# Side-chain swaps in an antibody Fv against a phage head-tail connector protein

The target was the phage gp6-like head-tail connector protein from Rhodobacterales: MVALVQLEETKLALRVWHDDDDIDLSGIIEAASEAVIDYLDTRAESYLTFDSGGDIASESSVPEKIKRATMIVCQHLYEPDDDAKMGPGGLPHRAEMLLYRLADPPLA

The starting binder was an antibody Fv: VH: QVQLQQSGPRLVRPSQTLSLTCAISGDSVSNSLKPWSWIRQSPSRGLEWLGRTLMVYEVLNDYAVSVKSRITVNPDTSRNQFTLQLNSVTPEDTALYYCARDFYDRSGSGPYFDYWGQGTLVTVSS VL: QSALTQPASVSGSPGQSITISCTGTSSDIMKRNYVSWYQQHPDKAPKVLLYEVSKRASGVSSRFSGSKSGNTASLTISGLQAEDQADYHCSSILNKYEIVFGGGTKLTVL

Modelled complex:
């Protein structure tokens, strides 16, 4: 399972002070992580190190901008805001603002 | 052992900004598992949580609704401290101000304040 | 006005048991087990006694116990001692993030 952020830190960032949602939040972290990796596409391998099972080899090697973007996606999935602005890549706009330079250089 | 040492002026005039500093030893303001709070106690013995800062890949702040328009809490990693700024104070802001560490454990505990500073009595008067 | 209501004072004799109540003004503040209790002696910072309704903080005597029923949490002190004379504060969480304290209860040991 791919996780760009840790459950305990995610709970604190989302102000979840109980363990009732741990299974759901772990799934949200995986979904958010996969969405960010998909956004980076072929450039993901430039920033992330994967083990032989396809998981992140070390969480401490994940760039801070990628962790922050993943956390924004987690918040969106856990407490959806129908008024939230979505970026053209399908992530919340705030997350794409952190990622867009990492994903490409822009097409001419 | 964690210790919280407060500093700042004891007298502030109405409409000015109240500024306090809490220096941390034995832990880090950037600890991603520990929020850091400001709490005050009025002369009528009421405790009021004012706000907190948490550094989890970014600075996240939460503020009490009653002061949200006037408060800022800032971490300072270089000095290992965090500050309270409360703008536009009135005599109703006269209180004993504490900084504290929020504690949360994995076993499902809600937050509580395990370490407190020594307290700073701030008087707001002309 | 706090969202948590405590009696202003309670009293008891050494050796007795006393209970201090903490009642939410609405069901929302008490629907989860976020209740904590603090002891505060004069001129001292508060010190946590209980968290998660009934769990004792490190080093806290088993004479302190807690419970919650409906919209009311309770702190019980058994075997009252002179050093138990202090102010007692409850707290909980409102709106997922806002910490709220009760008005405090002055315990007098007669």
């Amino acid at each position: 399972m791919v996780a760009l952020v840790q459950l305990e830190e995610t709970k604190l960032a989302l102000r979840v002070w109980h363990d009732d949602d741990d299974i759901d939040l772990s799934g949200i972290i995986e979904a958010a992580s996969e969405a960010v990796i998909d956004y980076l596409d072929t450039r993901a391998e430039s920033y992330l190190t994967f083990d032989s099972g396809g998981d992140i080899a070390s969480e401490s090697s994940v760039p801070e901008k990628i962790k922050r973007a993943t956390m924004i996606v987690c918040q969106h999935l856990y407490e959806p805001d129908d008024d939230a602005k979505m970026g053209p890549g399908g992530l919340p706009h705030r997350a794409e603002m952190l990622l867009y330079r990492l994903a490409d250089p822009p097409l001419a | 052992q964690v210790q919280l040492q407060q500093s700042g002026p004891r007298l502030v005039r109405p409409s000015q900004t109240l500024s306090l500093t809490c220096a941390i030893s034995g832990d880090s303001v950037s600890n991603s598992l520990k929020p850091w709070s400001w709490i005050r106690q009025s002369p009528s013995r009421g405790l009021e949580w004012l706000g907190r800062t948490l550094m989890v890949y970014e600075v996240l702040n939460d503020y009490a609704v009653s002061v949200k328009s006037r408060i800022t809490v800032n971490p300072d990693t270089s000095r290992n401290q965090f500050t309270l700024q409360l703008n536009s104070v009135t005599p109703e802001d006269t209180a004993l101000y504490y900084c504290a560490r929020d504690f949360y454990d994995r076993s499902g505990s809600g937050p509580y304040f395990d370490y407190w500073g020594q307290g700073t009595l701030v008087t707001v008067s002309s | 006005q706090s969202a948590l209501t405590q009696p202003a004072s309670v009293s008891g004799s050494p050796g007795q048991s006393i209970t201090i109540s903490c009642t939410g003004t609405s069901s929302d503040i008490m629907k989860r087990n976020y209740v904590s209790w603090y002891q505060q002696h004069p001129d001292k910072a508060p010190k946590v006694l209980l968290y998660e309704v009934s769990k004792r903080a490190s080093g806290v005597s088993s004479r302190f116990s807690g419970s919650k029923s409906g919209n009311t949490a309770s702190l019980t002190i058994s075997g009252l001692q002179a050093e138990d004379q202090a102010d007692y504060h409850c707290s909980s969480i409102l709106n997922k993030y806002e910490i709220v304290f009760g008005g405090g209860t002055k315990l007098t040991v007669l």

The site centred on a target loop, Arg15 to Asp20, that displayed Trp17 among polar and charged neighbours. It also included two helical stretches of the target, Glu8 to Leu14 and Glu64 to Met71. Both antibody chains gathered around Trp17, while CDR-H2 reached across to the helices.

Binder residues are marked VH or VL and numbered sequentially along each chain; unmarked residues belong to the target. None of these antibodies was made or assayed, and all structures and outcomes are computed predictions.

## Trial 1: VL Ile93 to Phe and VL Lys96 to Tyr

Swapping VL Ile93 to Phe and VL Lys96 to Tyr, both in CDR-L3, gave a design far inferior to the start by the score. The isoleucine had rested against target Trp17, while the lysine had made a backbone hydrogen bond to Trp17 and a salt bridge to Glu79. The variant could not be placed reliably on the target. Lost charge pairing and crowding by two aromatic rings were both plausible causes.

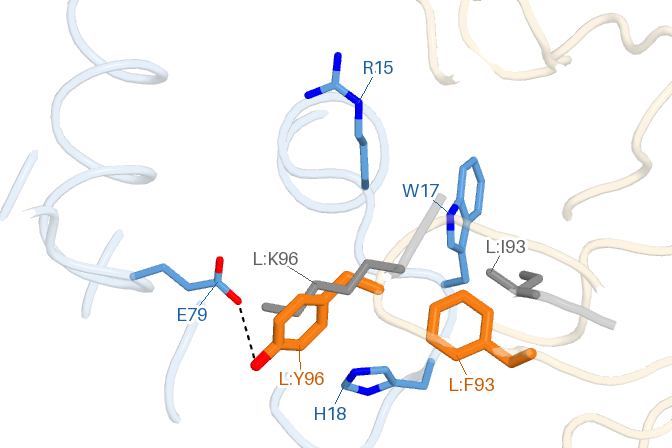
VL Ile93 to Phe and VL Lys96 to Tyr, with old side chains gray, new ones orange, and target Arg15, Trp17, His18 and Glu79 blue. Here and below, any dashes link polar atoms that lie close in one sampled model; the description keeps to bonds found in a majority of the models.

## Trial 2: VH Tyr57 to Ala

Trimming VH Tyr57 to Ala in CDR-H2 was predicted to destabilize the complex greatly. The tyrosine had lain against target Val5, Glu9, Lys67 and Met71 and hydrogen-bonded to Glu9 and Glu59. No dependable binding geometry emerged with alanine, probably because a methyl group offers neither a broad surface nor a polar tip.

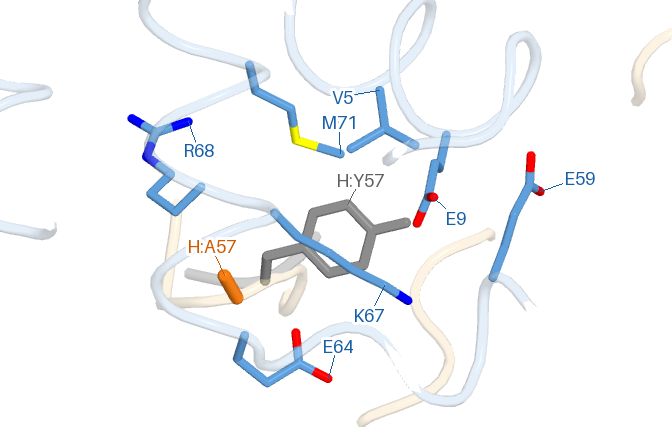
VH Tyr57 to Ala, with target residues including Val5, Glu9, Glu59, Lys67 and Met71.

## Trial 3: VH Ser32 to Trp and VL Tyr97 to Trp

The pair VH Ser32 to Trp and VL Tyr97 to Trp was far inferior by the score. In CDR-H1, the serine had hydrogen-bonded to target Glu9; in CDR-L3, the tyrosine had only grazed Arg15 and Trp17. Either tryptophan may have been too bulky, but the variant's placement was too uncertain to tell.

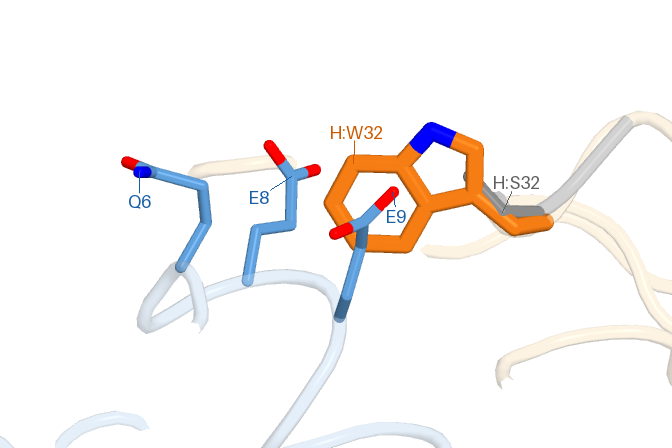
VH Ser32 to Trp, overlaid on the earlier design's pose, near target Gln6, Glu8 and Glu9.

## Trial 4: VH Arg52 to Val

On its own, VH Arg52 to Val in CDR-H2 was predicted to destabilize the complex severely. The arginine had leaned on target Trp17, and the valine variant yielded no trustworthy model of the complex. A long, cationic side chain can lie favorably along an indole ring, so the loss of reach or charge may have mattered.

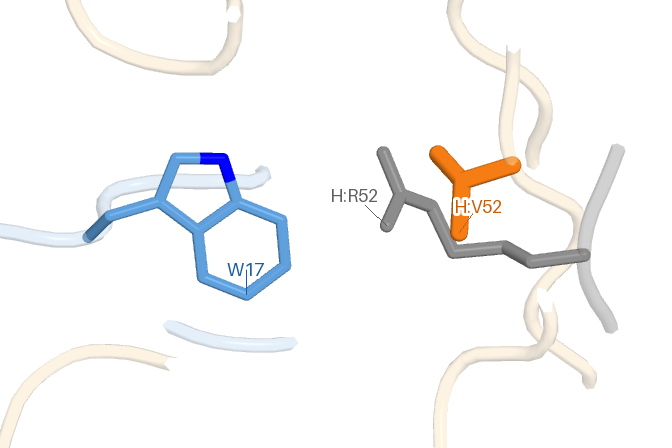
VH Arg52 to Val beside target Trp17.

## Trial 5: VH Arg52 to Met and VH Glu58 to Asp

Combining VH Arg52 to Met with VH Glu58 to Asp left the design far inferior by the score. The original residues had supplied contact with target Trp17 and a salt bridge to Arg68, respectively; the new contacts could not be assigned. Methionine keeps much of the length but drops the charge, whereas aspartate keeps the charge but shortens the reach. Either could have been costly.

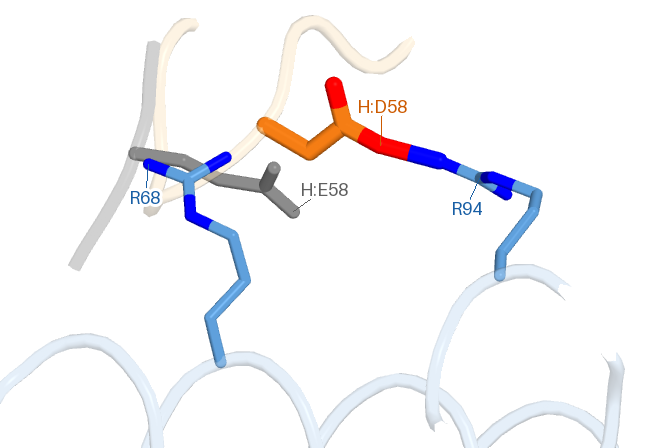
VH Glu58 to Asp with target Arg68 and Arg94.

## Trial 6: VH Pro35 to Met

Changing VH Pro35 to Met in CDR-H1 was predicted to stabilize the complex, and this variant replaced the start as the running best. Proline had made no consistent contact, whereas methionine reached target Trp17. Its flexible, nonpolar side chain probably filled space beside the indole.

Elsewhere, VH Gly110 gained a backbone-to-backbone hydrogen bond with Trp17, VH Val56 met Ala13, and VH Tyr104 met Lys11. Packing was lost between VH Ser32 and Glu9, VH Leu33 and Leu12, and VH Arg52 and Trp17.

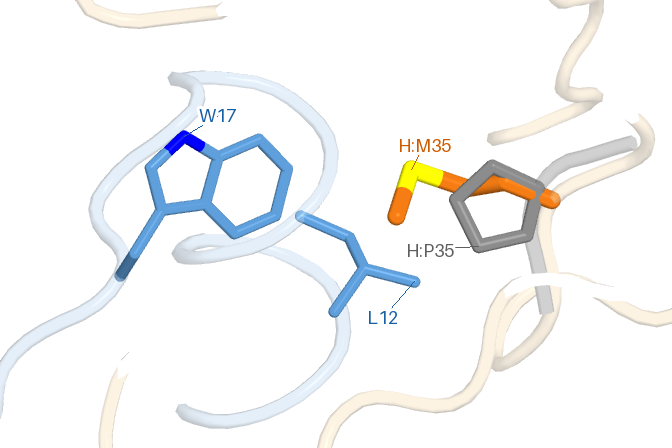
VH Pro35 to Met with target Leu12 and Trp17.

## Trial 7: VH Arg52 to Leu and VL Arg32 to Thr

By the score, VH Arg52 to Leu with VL Arg32 to Thr was far inferior to the new running best. VH Arg52 had by now only brushed target Trp17, but VL Arg32 in CDR-L1 had contacted His18 and formed a salt bridge with Asp20. Short, neutral threonine cannot supply that bridge. With no reliable placement for the variant, however, either swap could have been responsible.

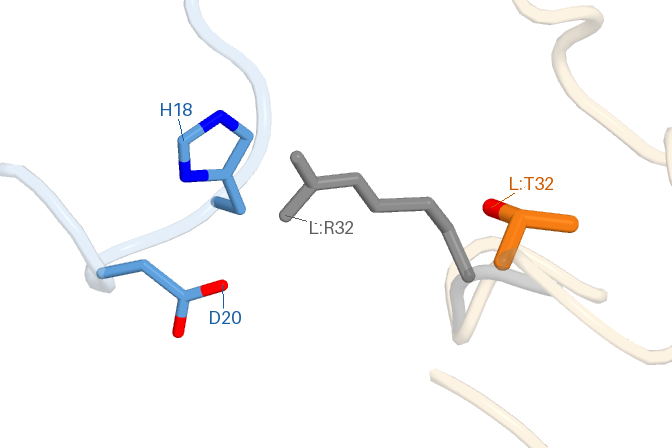
VL Arg32 to Thr, overlaid on the earlier design's pose, near target His18 and Asp20.

## Trial 8: VH Lys34 to Gln and VH Tyr57 to Gly

Together, VH Lys34 to Gln and VH Tyr57 to Gly were predicted to destabilize the complex greatly. In CDR-H1, glutamine skimmed target Leu12 just as lysine had. The tyrosine had hydrogen-bonded to Glu9 and covered Glu64, Lys67, Arg68 and Met71, whereas glycine kept only faint contact with Glu64 and Lys67. Although VH Val56 picked up Met71, losing the ring was the likelier cause, consistent with the earlier alanine swap.

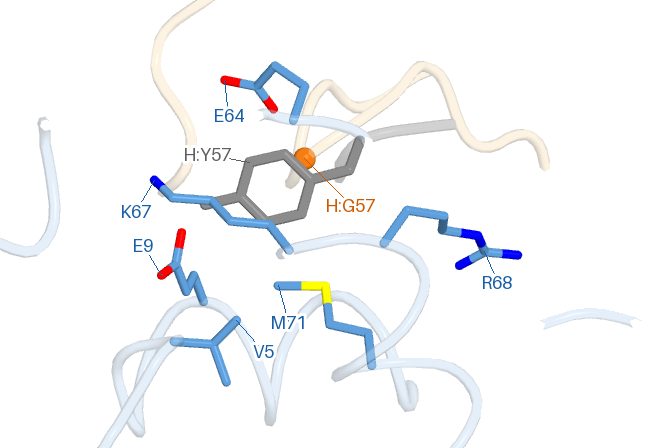
VH Tyr57 to Gly with target Val5, Glu9, Glu64, Lys67, Arg68 and Met71.

## Trial 9: VH Tyr104 to Ile

The CDR-H3 swap VH Tyr104 to Ile was about level by the score and was not carried forward. Isoleucine preserved the packing against target Leu12 and Trp17 but gave up tyrosine's hydrogen bond and packing with Lys11. VH Arg106 lost contact with Glu8 and VH Gly110 lost its bond to Trp17, while VH Tyr57 gained a hydrogen bond to Lys67. Nonpolar coverage may have been this position's main contribution.

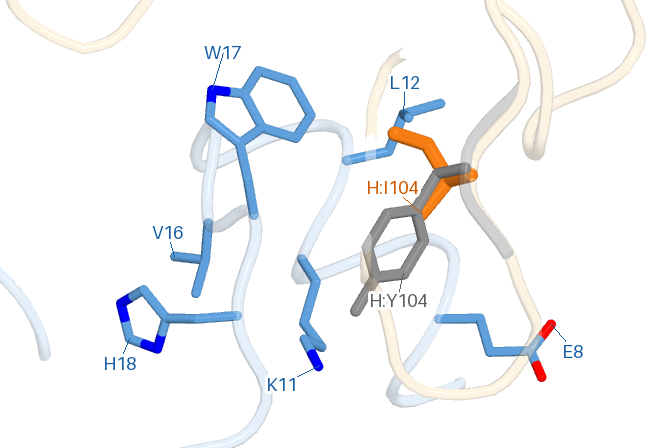
VH Tyr104 to Ile, with target residues including Lys11, Leu12 and Trp17.

## Trial 10: VH Leu60 to Glu and VL Ile93 to Leu

With VH Leu60 to Glu and VL Ile93 to Leu, the design was superior by the score and became the running best. VH Leu60 in CDR-H2 had sat against target Ala13 and Arg15; glutamate instead formed salt bridges with Arg15 and Arg68. VL Leu93 maintained the contact with Trp17. In addition, VH Leu54 reached Arg15, VH Val56 reached Leu12, and VH Tyr57 hydrogen-bonded to Lys67. Placing an acid between two arginines was a plausible benefit, although neither swap was tried alone.

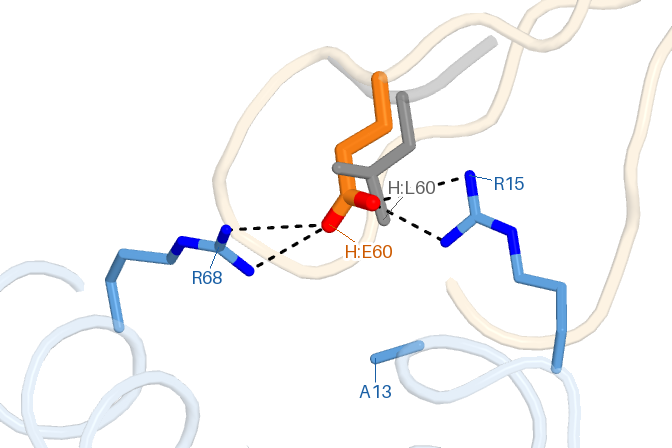
VH Leu60 to Glu with target Ala13, Arg15 and Arg68.

## Trial 11: VH Leu54 to Phe and VH Arg106 to Leu

Swapping VH Leu54 to Phe in CDR-H2 and VH Arg106 to Leu in CDR-H3 was predicted to destabilize the complex sharply. Both positions kept their target partners, Leu12 and Arg15 for the first and Glu8 for the second, so their own contacts did not explain the result. Elsewhere, VH Tyr57 lost its packing with Glu64 and hydrogen bond to Lys67, and VH Glu60 lost its bridge to Arg68. The larger ring may have nudged CDR-H2, or removing a positive charge near Glu8 may have hurt.

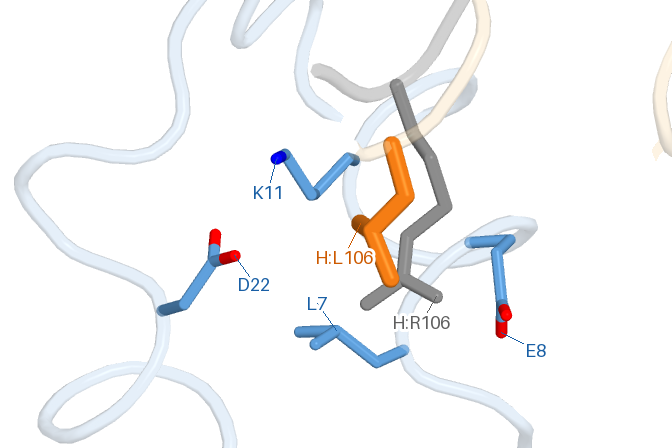
VH Arg106 to Leu with target Leu7, Glu8, Lys11 and Asp22.

## Trial 12: VH Leu54 to Tyr and VH Glu60 to Tyr

The variant carrying VH Leu54 to Tyr and VH Glu60 to Tyr was far inferior by the score. VH Tyr54 touched target Leu12 and hydrogen-bonded to its backbone but no longer met Arg15. VH Tyr60 traded the glutamate's salt bridges for contact with Ala13. VH Glu58 also lost its bridge to Arg68, and VL Lys96 its hydrogen bond to the Leu14 backbone. New contacts with Arg15 from VH Asn61 and VH Asp62 apparently could not offset the reduced charge pairing or added bulk.

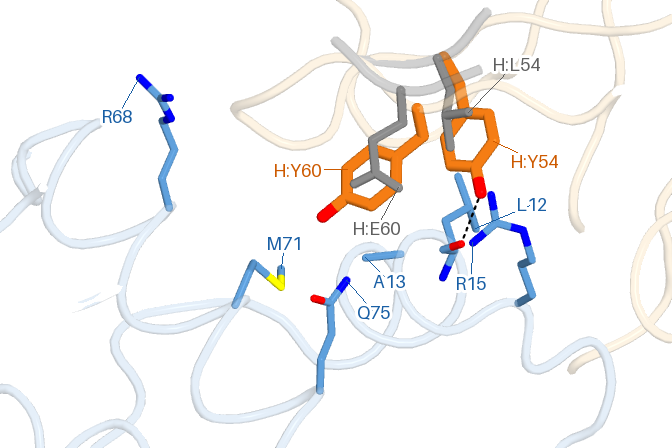
VH Leu54 to Tyr and VH Glu60 to Tyr, with target residues including Leu12, Ala13, Arg15 and Arg68.

## Trial 13: VH Lys34 to Arg and VH Ser109 to Glu

Pairing VH Lys34 to Arg with VH Ser109 to Glu was predicted to stabilize the complex, and both swaps entered the running best. Arginine, like lysine, hardly reached target Leu12. In CDR-H3, serine had only grazed Trp17, whereas the longer glutamate settled against His18. VH Tyr104 and the backbone of VH Gly108 gained hydrogen bonds to Asp19.

In exchange, VH Leu54 and VH Val56 lost contact with Leu12, VH Glu60 lost its bridge to Arg68, and VH Arg52 came near the like-charged Arg15. A closer fit of CDR-H3 to the target loop may have outweighed these costs, but the credit could not be divided between the swaps.

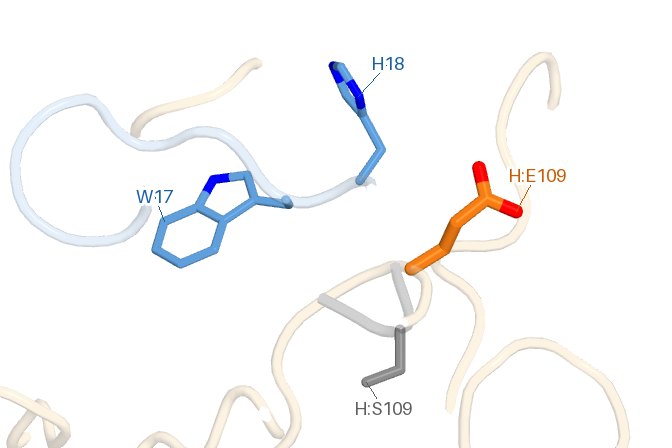
VH Ser109 to Glu with target Trp17 and His18.

## Trial 14: VH Leu54 to Pro and VL Leu93 to Val

Changing VH Leu54 to Pro and VL Leu93 to Val made the design far inferior by the score. Proline gave up the contact with target Arg15, and the shorter valine scarcely reached Trp17. VH Val56 lost its packing with Glu9 and Ala13, as did VH Tyr57 with Glu9, while VH Glu109 approached the like-charged Asp20. VH Met55 gained contact with Leu12, and the VH Glu60 backbone bonded to Arg15. Proline may have distorted CDR-H2 while valine loosened the fit around Trp17.

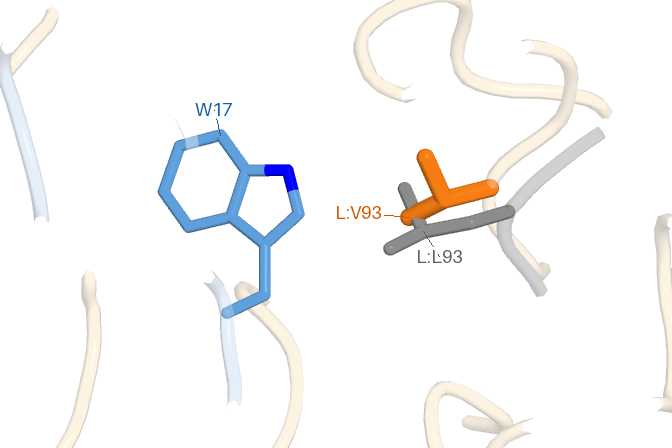
VL Leu93 to Val beside target Trp17.

## The resulting design

The overall best came from trial 13 and was far superior to the start by the score. It carried VH Lys34 to Arg, VH Pro35 to Met, VH Leu60 to Glu, VH Ser109 to Glu and VL Ile93 to Leu.

Its sequence was: VH: QVQLQQSGPRLVRPSQTLSLTCAISGDSVSNSLRMWSWIRQSPSRGLEWLGRTLMVYEVENDYAVSVKSRITVNPDTSRNQFTLQLNSVTPEDTALYYCARDFYDRSGEGPYFDYWGQGTLVTVSS VL: QSALTQPASVSGSPGQSITISCTGTSSDIMKRNYVSWYQQHPDKAPKVLLYEVSKRASGVSSRFSGSKSGNTASLTISGLQAEDQADYHCSSLLNKYEIVFGGGTKLTVL

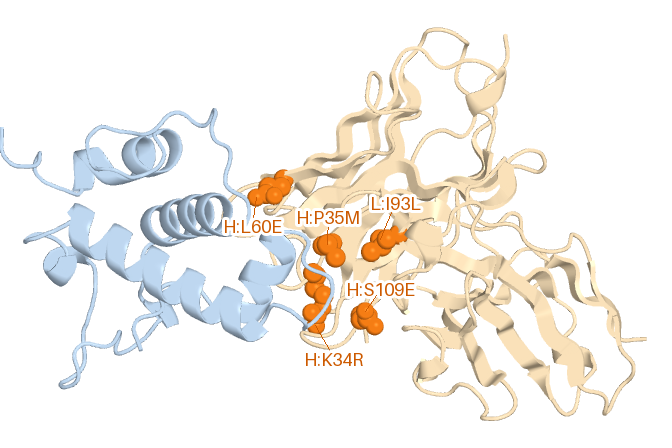
The whole final complex, with the target pale blue, the binder pale orange, and side chains that differ from the start as orange spheres.

## What this target wants from a binder

The predictions favored enclosing target Trp17 in nonpolar and aromatic side chains: VH Met35, VH Pro111, VL Tyr34, VL Leu93, and either tyrosine or isoleucine at VH position 104. The methionine was the only improvement isolated by a single swap. Single swaps also supported keeping the long, basic VH Arg52 and the aromatic VH Tyr57, which spanned the two helices.

Around this core, the models favored complementary charges. VH Glu58 faced target Arg68 and Arg94, while VH Glu60 and VH Asp62 faced Arg15. VH Arg106, VL Arg32 and VL Lys96 paired with Glu8, Asp20 and Glu79, respectively. The evidence for these, as for VH Glu109 beside His18, came only from modelled contacts and paired swaps.

The predictions argued most directly against shrinking VH Tyr57 or VH Arg52. Less certainly, they disfavored removing those charge partners, putting an aromatic residue or proline at VH position 54, and adding bulky rings at VH position 32 or in CDR-L3.